# A minibinder against acylphosphatase, mutation by mutation

The starting design is a 94-residue minibinder that lays its first and fourth helices against a vertebrate acylphosphatase. All structures and binding outcomes here come from a prediction model, not from measurement.

Target sequence: MCVQRVVLLCFVLTMSDGGSAGTQLLSVDFEIFGHVQGVCFRMYTQKQGLQLGLVGWVKNTYSGTVVGQLQGPAPLVEDMKLWLSREGSPSSRISRASFSNQRSIDRLELCGFTTRF

Starting design: DEAIVRNYSKVQKLFLKVKKEKSKRDIRRGVRKIKRLIRKAGKQFKMEKDAEEYARKLDELVEESLGSGNFDKHKFLNRLEGIIDQLFFKLLQN

The predicted pose of the binder on its target:
Amino acid sequence: MCVQRVVLLCFVLTMSDGGSAGTQLLSVDFEIFGHVQGVCFRMYTQKQGLQLGLVGWVKNTYSGTVVGQLQGPAPLVEDMKLWLSREGSPSSRISRASFSNQRSIDRLELCGFTTRF
Amino acid sequence: DEAIVRNYSKVQKLFLKVKKEKSKRDIRRGVRKIKRLIRKAGKQFKMEKDAEEYARKLDELVEESLGSGNFDKHKFLNRLEGIIDQLFFKLLQN
């Protein structure tokens, strides 16, 4: 029962019913560099991900960066990549955003959008 | 928005101090300081009931973790950080 939210549930059901003719699902990993720890970056990332109906996770690293994974419809994943690159949390300063392991997926592999520790 | 981040930054500094503390007494003292800042944030954002709820969660965590002979500091710190972040996520959605 990973998808209990109305928005996320509707999105998952649409992807399941839409098949190959519908919106492509993507998975991408990210690492964000800059002044991004101690400024609520993880919380705003979680908020933004949930608002977009994406699934994923976000975590601080020991090296001072923020990492995570995003999954969902390609247009929404691209919107989230822009947000991670250009906006972030108030008072954050993003010097670089790195995206890796972008791949097409047949179904969501994660549940919700969570903060990890 | 910037006010929430400033309050979170102050609490995060205290959390990092607790992370360095070695004695149960000093850890309890550090958590008490975090509770005071959480209550201040609750008052500032007119969410005093939520701040008291999370202060109680911190009390429960301390009792569970430090009241036994089997103290797992790593687990305690992860749970402490989680409680702090859950409150601030709730404040952010206000």
């Amino acid at each position: 029962m990973c998808v209990q939210r109305v928005v996320l549930l509707c999105f998952v059901l649409t992807m399941s019913d839409g098949g190959s003719a519908g919106t492509q699902l993507l998975s991408v990993d990210f690492e964000i560099f800059g002044h991004v720890q101690g400024v609520c970056f993880r919380m705003y990332t979680q908020k933004q991900g949930l608002q977009l109906g994406l699934v994923g996770w976000v975590k601080n690293t020991y090296s001072g960066t923020v990492v995570g994974q995003l999954q969902g419809p390609a247009p929404l994943v691209e919107d989230m990549k822009l947000w991670l690159s250009r906006e972030g949390s108030p008072s954050s300063r993003i010097s670089r955003a790195s995206f890796s392991n972008q791949r097409s997926i047949d179904r969501l592999e994660l549940c919700g959008f969570t903060t990890r520790f | 928005d910037e006010a929430i981040v400033r309050n979170y930054s102050k609490v995060q500094k205290l959390f990092l101090k607790v992370k360095k503390e070695k004695s149960k007494r000093d850890i309890r003292r550090g958590v008490r300081k975090i509770k005071r800042l959480i209550r201040k944030a609750g008052k500032q954002f007119k969410m005093e009931k939520d701040a008291e709820e999370y202060a109680r969660k911190l009390d429960e965590l301390v009792e569970e973790s430090l009241g036994s002979g089997n103290f797992d500091k790593h687990k305690f710190l992860n749970r402490l950080e989680g409680i702090i972040d859950q409150l601030f996520f709730k404040l952010l959605q206000n």

Target residues are labelled as such, and all others are the binder's. On helix 1, Val5 rests on the target's Val39 and Cys40, both in a loop. Tyr8 covers target Cys40 and Met43 and hydrogen-bonds to target Arg42, while Asp1 hydrogen-bonds to target Tyr44.

On helix 4, Glu81 and Asp85 both form salt bridges with target Arg42 and lie against target Phe117. Farther along, Phe88, Phe89 and Leu92 gather around Met43 on a helix of the target.

## The target's Gly38 loop and Arg42

Q: Would Gln12Tyr likely compromise the binder's hold on the target?

A: Unlikely; the hold is predicted to tighten greatly. Gln12, on helix 1, has no stable partner, whereas tyrosine lies against target Gly38 and hydrogen-bonds to target Asn60. Glycine leaves the backbone exposed, which probably suits a flat ring. This variant becomes the current lead.

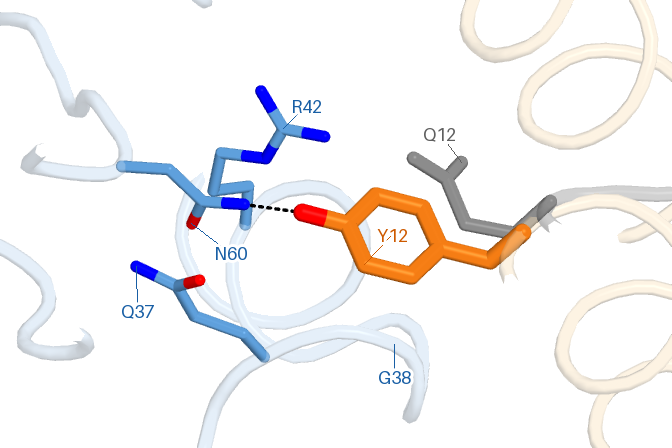
Gln12Tyr beside target Gln37, Gly38, Arg42 and Asn60, with the old side chain gray, the new one orange and target residues blue. The close-ups each come from a single predicted structure, whose polar contacts are dashed; only those that persist from model to model count as bonds in the text.

Q: What is the predicted effect of Glu81Arg+Asp85Met on binding?

A: Negative, and strongly so. Both acids that pair with target Arg42 are gone, and the binder can no longer be placed reliably. A positive charge facing that arginine plausibly adds repulsion, though the two mutations cannot be judged separately.

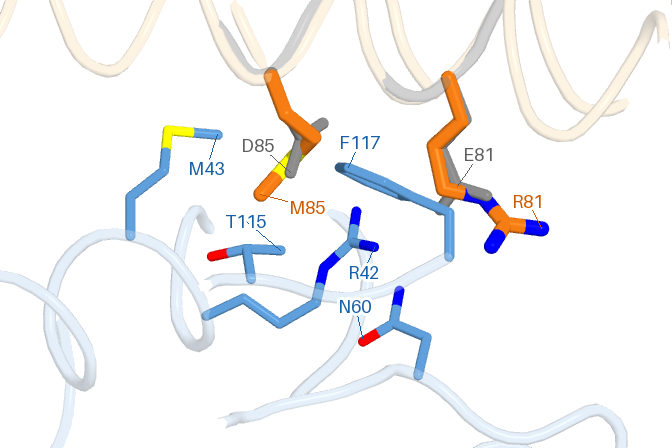
Glu81Arg+Asp85Met, overlaid on the earlier pose, near target Arg42, Met43 and Phe117.

Q: Does the Ser9Thr+Glu81His variant bind less well than the current lead?

A: Yes, far less well in the prediction. Thr9 keeps serine's hydrogen bond to the backbone of target Gly38, but His81 only grazes target Arg42. Contacts shift elsewhere too: Asp1 gains a salt bridge to target Lys47, while Tyr12 loses its bond to target Asn60. Histidine cannot supply glutamate's negative charge, making it the likelier cause.

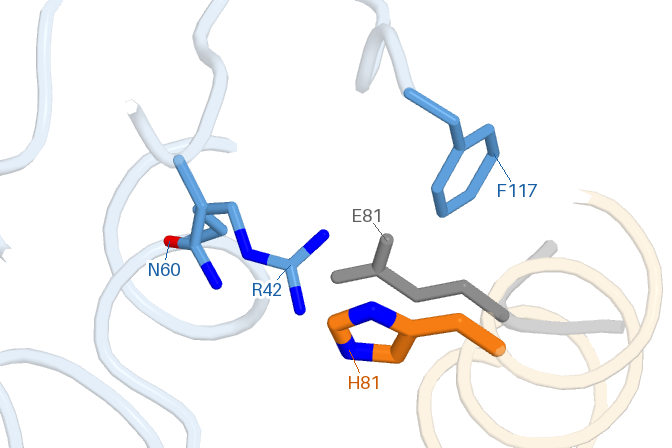
Glu81His with target Arg42, Asn60 and Phe117.

Q: Imagine a binder that differs from the current lead only by Asp1Ser+Gln93Met. How would its affinity compare?

A: Its predicted affinity is higher. Position 1 brushes target Tyr44 before and after. At the other end, Met93 settles against target Lys47, which Gln93 hardly reaches, and Leu92 trades target Cys40 for that same lysine. Methionine may suit the lysine's hydrocarbon stem, but neither mutation is tested alone. Both are carried forward.

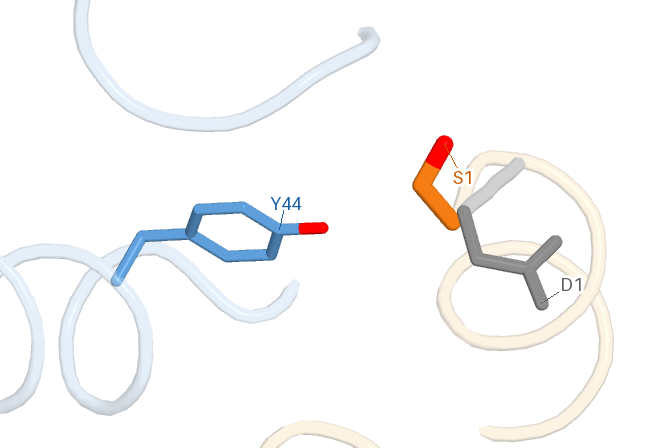
Asp1Ser next to target Tyr44.

## Position 81, beside target Arg42 and Phe117

Q: Relative to the current lead, would Glu81Val be expected to raise or lower binding?

A: Lower it, most likely by a lot. Valine still touches target Phe117 but cannot form the salt bridge to target Arg42, and Phe88 loses contact with target Met43. This single mutation suggests that nonpolar contact at position 81 is no substitute for charge.

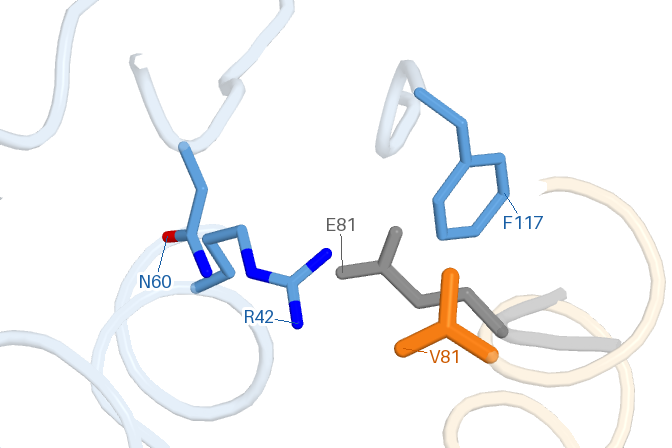
Glu81Val among target Arg42, Asn60 and Phe117.

Q: Would Glu2Pro+Glu81Ile likely compromise the binder's hold?

A: Yes, the modelled hold weakens sharply. Position 2 only skims target Pro90 either way. Isoleucine behaves like valine, keeping target Phe117 while giving up the salt bridge, which is probably the main cost. Tyr12 also loses its bond to target Asn60, and Phe88 leaves target Met43.

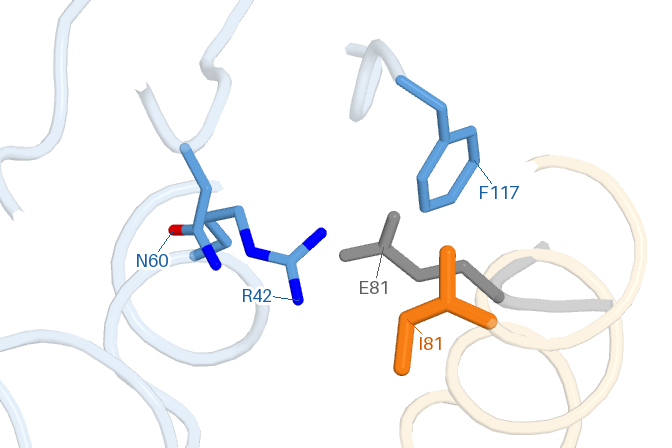
Glu81Ile with target Arg42, Asn60 and Phe117.

Q: What is the computed effect of Tyr12Phe+Glu81Pro?

A: Negative, by a wide margin. Phe12 still covers target Gly38 but lacks the hydroxyl that bonds to target Asn60, and Ser9 loses its hydrogen bond to the loop. Pro81 removes the salt bridge and may distort helix 4, so this step cannot show what the hydroxyl alone is worth.

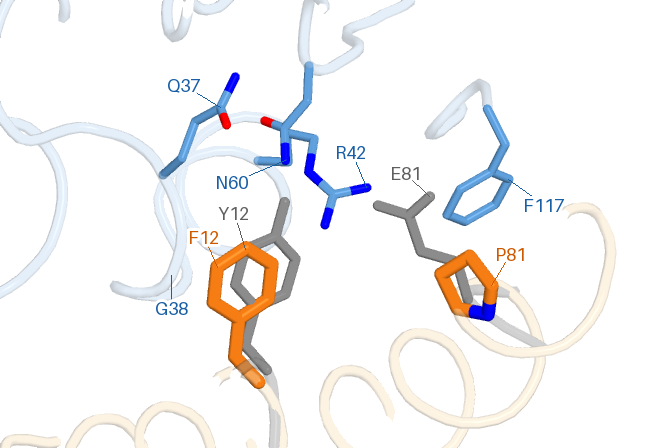
Tyr12Phe+Glu81Pro near target Gly38, Arg42, Asn60 and Phe117.

## Around target Cys40 and Met43

Q: Does the Tyr8Glu+Gly82Tyr+Phe89Leu variant bind less well than the current lead?

A: Yes, it is predicted to bind much less well. Glu8 stays on the loop but hydrogen-bonds to the backbone of target Cys40 in place of target Arg42. Leu89 keeps target Met43 without reaching target Gln46 or Lys47, and Phe88 comes off the methionine. Tyr82 gains contact with target Phe117, apparently too little to offset the losses.

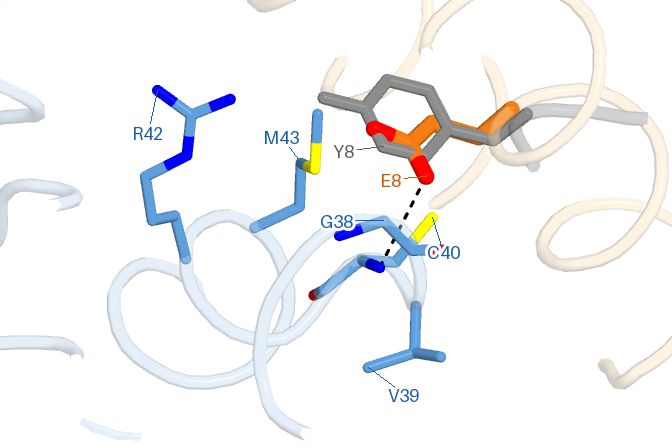
Tyr8Glu against target Gly38, Cys40, Arg42 and Met43.

Q: Suppose Tyr8Leu is the only change to the current lead. How would affinity compare?

A: Predicted affinity is far lower. Tyr8 spans target Gly38, Cys40 and Met43 and bonds to target Arg42, while the leucine variant finds no dependable pose. Hydrophobicity alone seems insufficient here; the ring's shape, its hydroxyl or both probably matter.

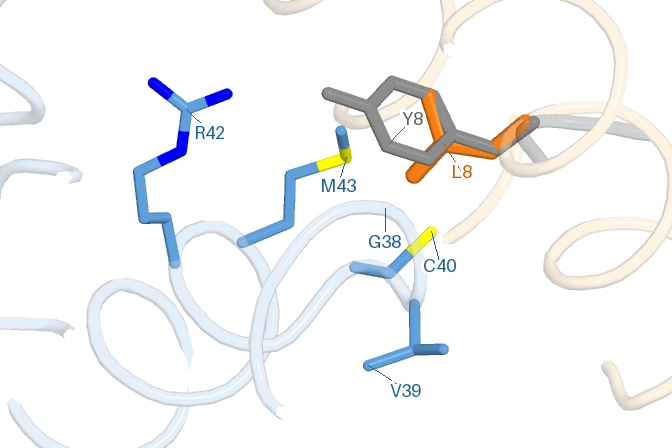
Tyr8Leu, overlaid on the earlier pose, with target Gly38, Cys40, Arg42 and Met43.

Q: Would Phe88Arg+Leu92Tyr+Met93Val be expected to raise or lower binding?

A: Lower it, most likely steeply. In the current lead, these residues together cover target Met43, Tyr44 and Lys47. The variant's placement is too uncertain to give contacts. Adding charge and bulk around the methionine could disrupt the nonpolar fit, but no one mutation can be blamed.

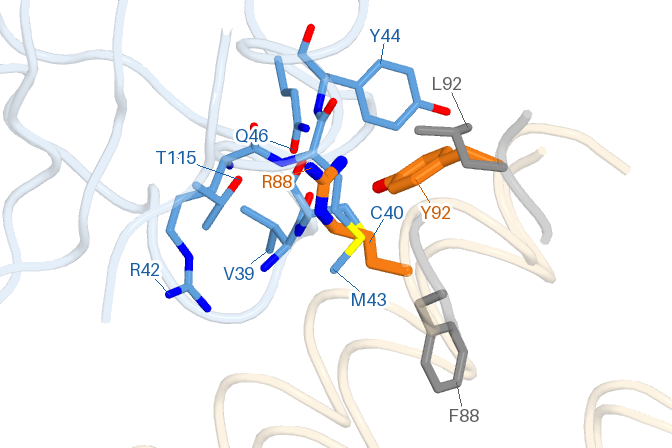
Phe88Arg+Leu92Tyr, overlaid on the earlier pose, near target Cys40, Arg42, Met43 and Tyr44.

Q: Is Tyr12Asn+Asp85Trp+Phe89Tyr likely to compromise the hold on the target?

A: Yes, severely, according to the model, and no trustworthy pose emerges. The variant gives up both the ring on target Gly38 and Asp85's salt bridge to target Arg42. Either loss could matter, as could the hydroxyl added where Phe89 meets target Met43, Gln46 and Lys47.

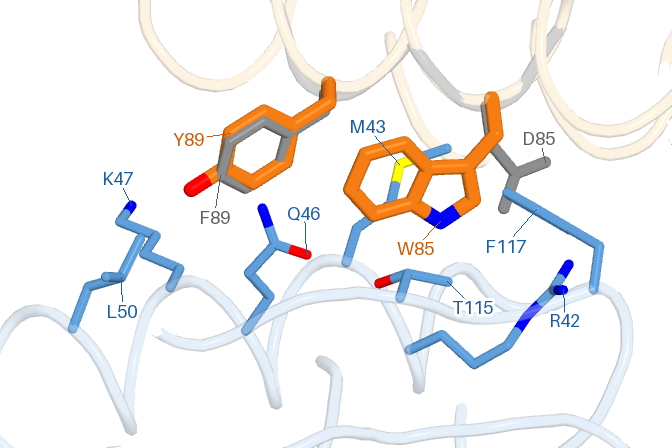
Asp85Trp+Phe89Tyr with target Arg42, Met43, Gln46, Lys47 and Phe117.

## Along binder helices 1 and 4

Q: How is Tyr12Thr predicted to affect binding?

A: Negatively, and the drop is large. Threonine scarcely reaches target Gly38 and makes no bond to target Asn60, while Ser9 loses its hydrogen bond to the loop. A hydroxyl on a short side chain apparently cannot replace one at the end of a ring.

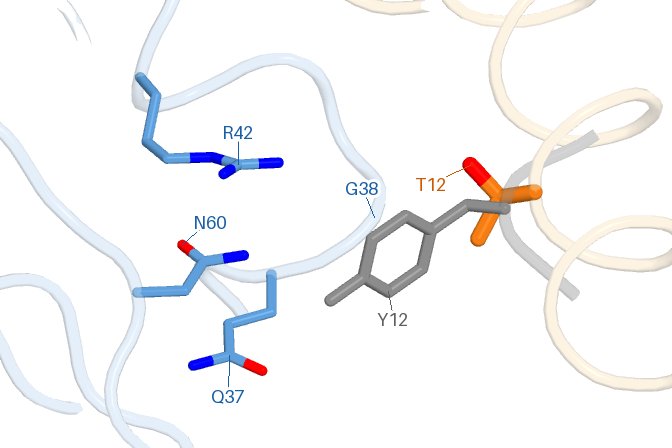
Tyr12Thr beside target Gln37, Gly38, Arg42 and Asn60.

Q: Does the Ser9Gly variant bind less well than the current lead?

A: No, it is predicted to bind about as well. Glycine gives up the hydrogen bond to the backbone of target Gly38, so that bond seems to contribute little, perhaps because water can replace it. The current lead keeps Ser9.

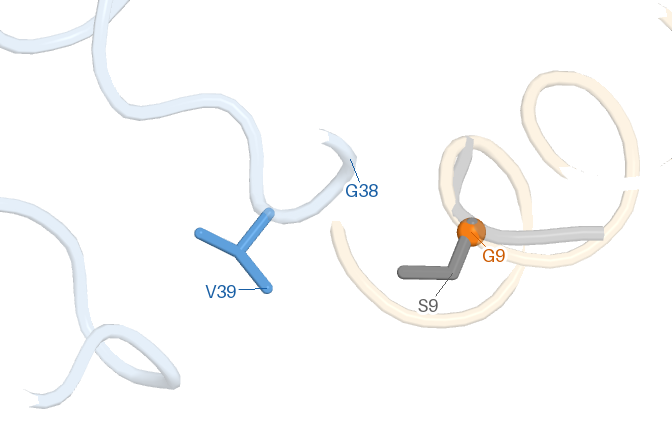
Ser9Gly next to target Gly38 and Val39.

Q: Picture the current lead with only Gly82Thr added. How would its affinity compare?

A: Computed affinity is roughly unchanged. Threonine rests on target Phe117, which glycine hardly touches, but the added contact brings no evident benefit. Gly82 stays.

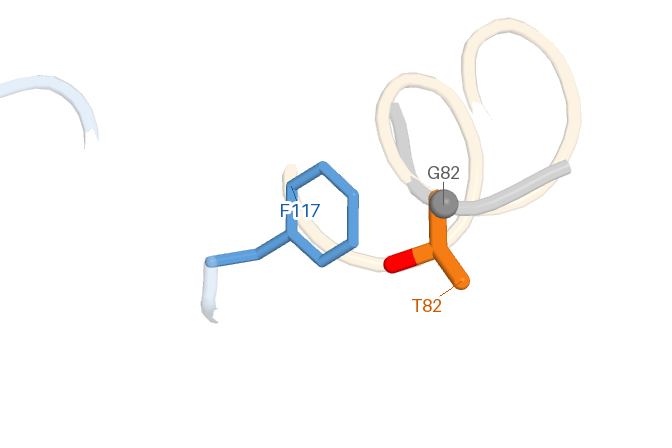
Gly82Thr beside target Phe117.

Q: Should Asn78Val+Glu81Tyr+Leu92Tyr be expected to raise or lower binding?

A: Lower it, probably by a great deal. The model cannot settle on a placement for this variant. The mutations alter Asn78 on target Phe117 and Leu92 on the target's helix, and remove an acid from target Arg42. Given the Glu81Val step, the lost charge alone might suffice.

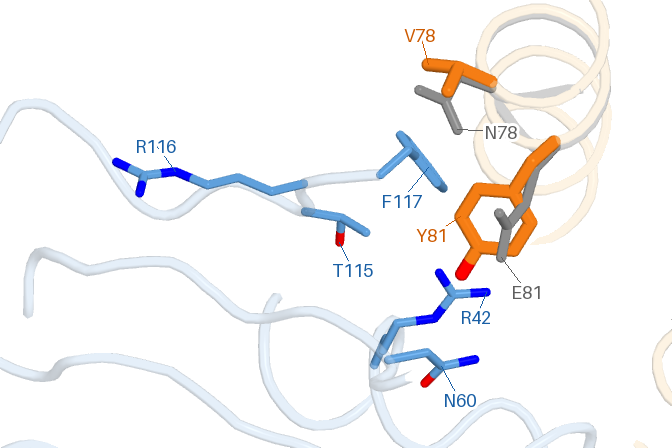
Asn78Val+Glu81Tyr, overlaid on the earlier pose, near target Arg42, Asn60 and Phe117.

Q: Would Val5Phe+Tyr8Ile+Tyr12Gln likely compromise the binder's hold?

A: Yes, the predicted hold is far weaker, with no reliable pose. Both tyrosines that cover the target's Gly38 loop are removed, and each matters in single-mutation steps. Phenylalanine might also crowd Val5's place against target Val39, Cys40 and Pro90.

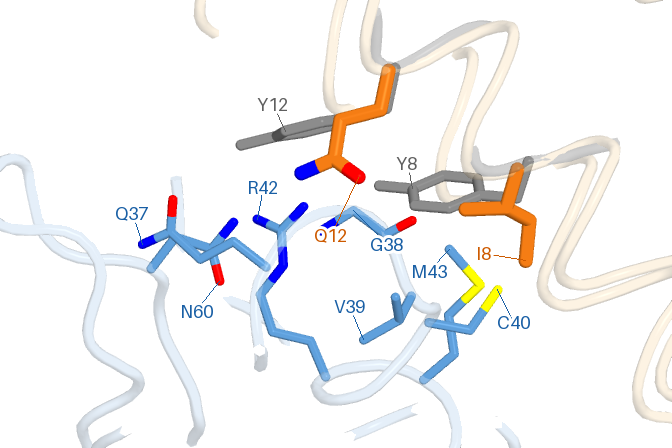
Tyr8Ile+Tyr12Gln, overlaid on the earlier pose, with target Gly38, Cys40, Arg42, Met43 and Asn60.

Q: What is the predicted effect of Glu81Asp+Leu91Ile+Leu92Ile?

A: Positive. Asp81 keeps the salt bridge to target Arg42 and the contact with target Phe117 on a shorter side chain. Ile92 holds target Met43 and Tyr44 and exchanges target Lys47 for target Cys40, while position 91 has no lasting contact either way. Tyr12 moves its hydrogen bond from target Asn60 to target Gln37 and also leans on that glutamine, and Phe88 leaves target Met43.

Keeping the chemistry while adjusting shape may give a closer fit, though the credit cannot be divided. All three mutations join the current lead.

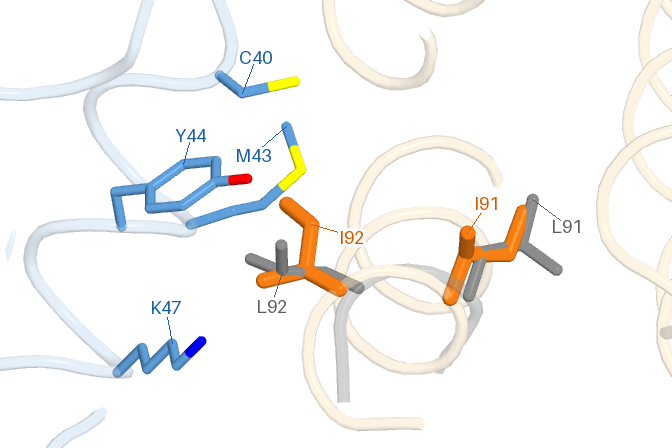
Leu91Ile+Leu92Ile with target Cys40, Met43, Tyr44 and Lys47.

Q: Does the Tyr12Gln+Phe89Tyr variant bind less well than the current lead?

A: Yes, less well by prediction. Tyr89 keeps phenylalanine's contacts with target Met43, Gln46 and Lys47. Gln12, however, loses target Gln37 and only brushes target Gly38, so the missing ring is the more probable cause. Neither mutation is kept.

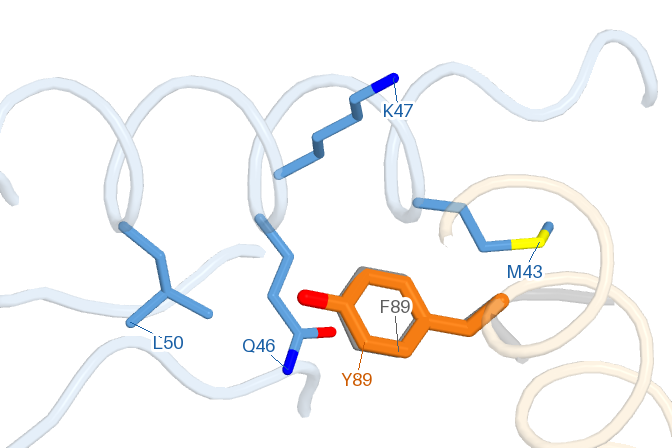
Phe89Tyr against target Met43, Gln46, Lys47 and Leu50.

## The whole interface

The best design overall carries Asp1Ser+Gln12Tyr+Glu81Asp+Leu91Ile+Leu92Ile+Gln93Met. It is predicted to bind far better than the start, and its interface is modelled with confidence.

Final design: SEAIVRNYSKVYKLFLKVKKEKSKRDIRRGVRKIKRLIRKAGKQFKMEKDAEEYARKLDELVEESLGSGNFDKHKFLNRLDGIIDQLFFKIIMN

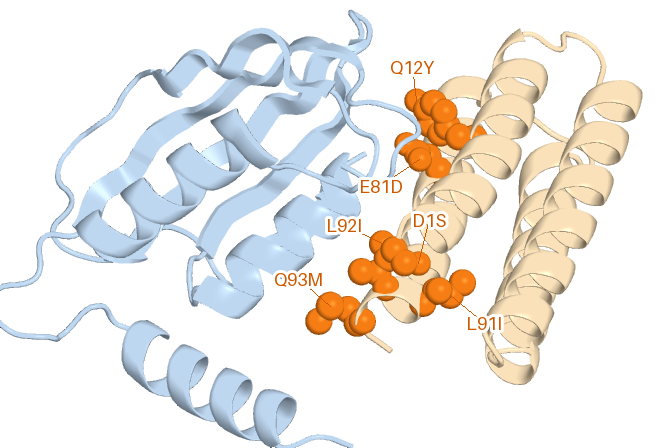
The final complex, with the target pale blue, the binder pale orange and side chains that differ from the start as orange spheres.

The predictions favor acids at binder positions 81 and 85, both paired with target Arg42. Glutamate and aspartate each serve at 81, and every variant without an acid there fares far worse. The case for Asp85 is less direct, since it changes only alongside other residues.

On helix 1, they favor tyrosines at 8 and 12, which lie over the target's Gly38 loop while forming hydrogen bonds. On helix 4, they favor nonpolar side chains against target Met43, Tyr44 and Lys47, supplied here by Phe89, Ile92 and Met93, although that evidence comes from combined mutations. Position 9 tolerates glycine, and position 82 tolerates threonine.

The predictions argue against neutralizing or reversing the charge facing target Arg42, against replacing either tyrosine with a smaller, nonaromatic residue and, more tentatively, against adding charge or bulk around target Met43.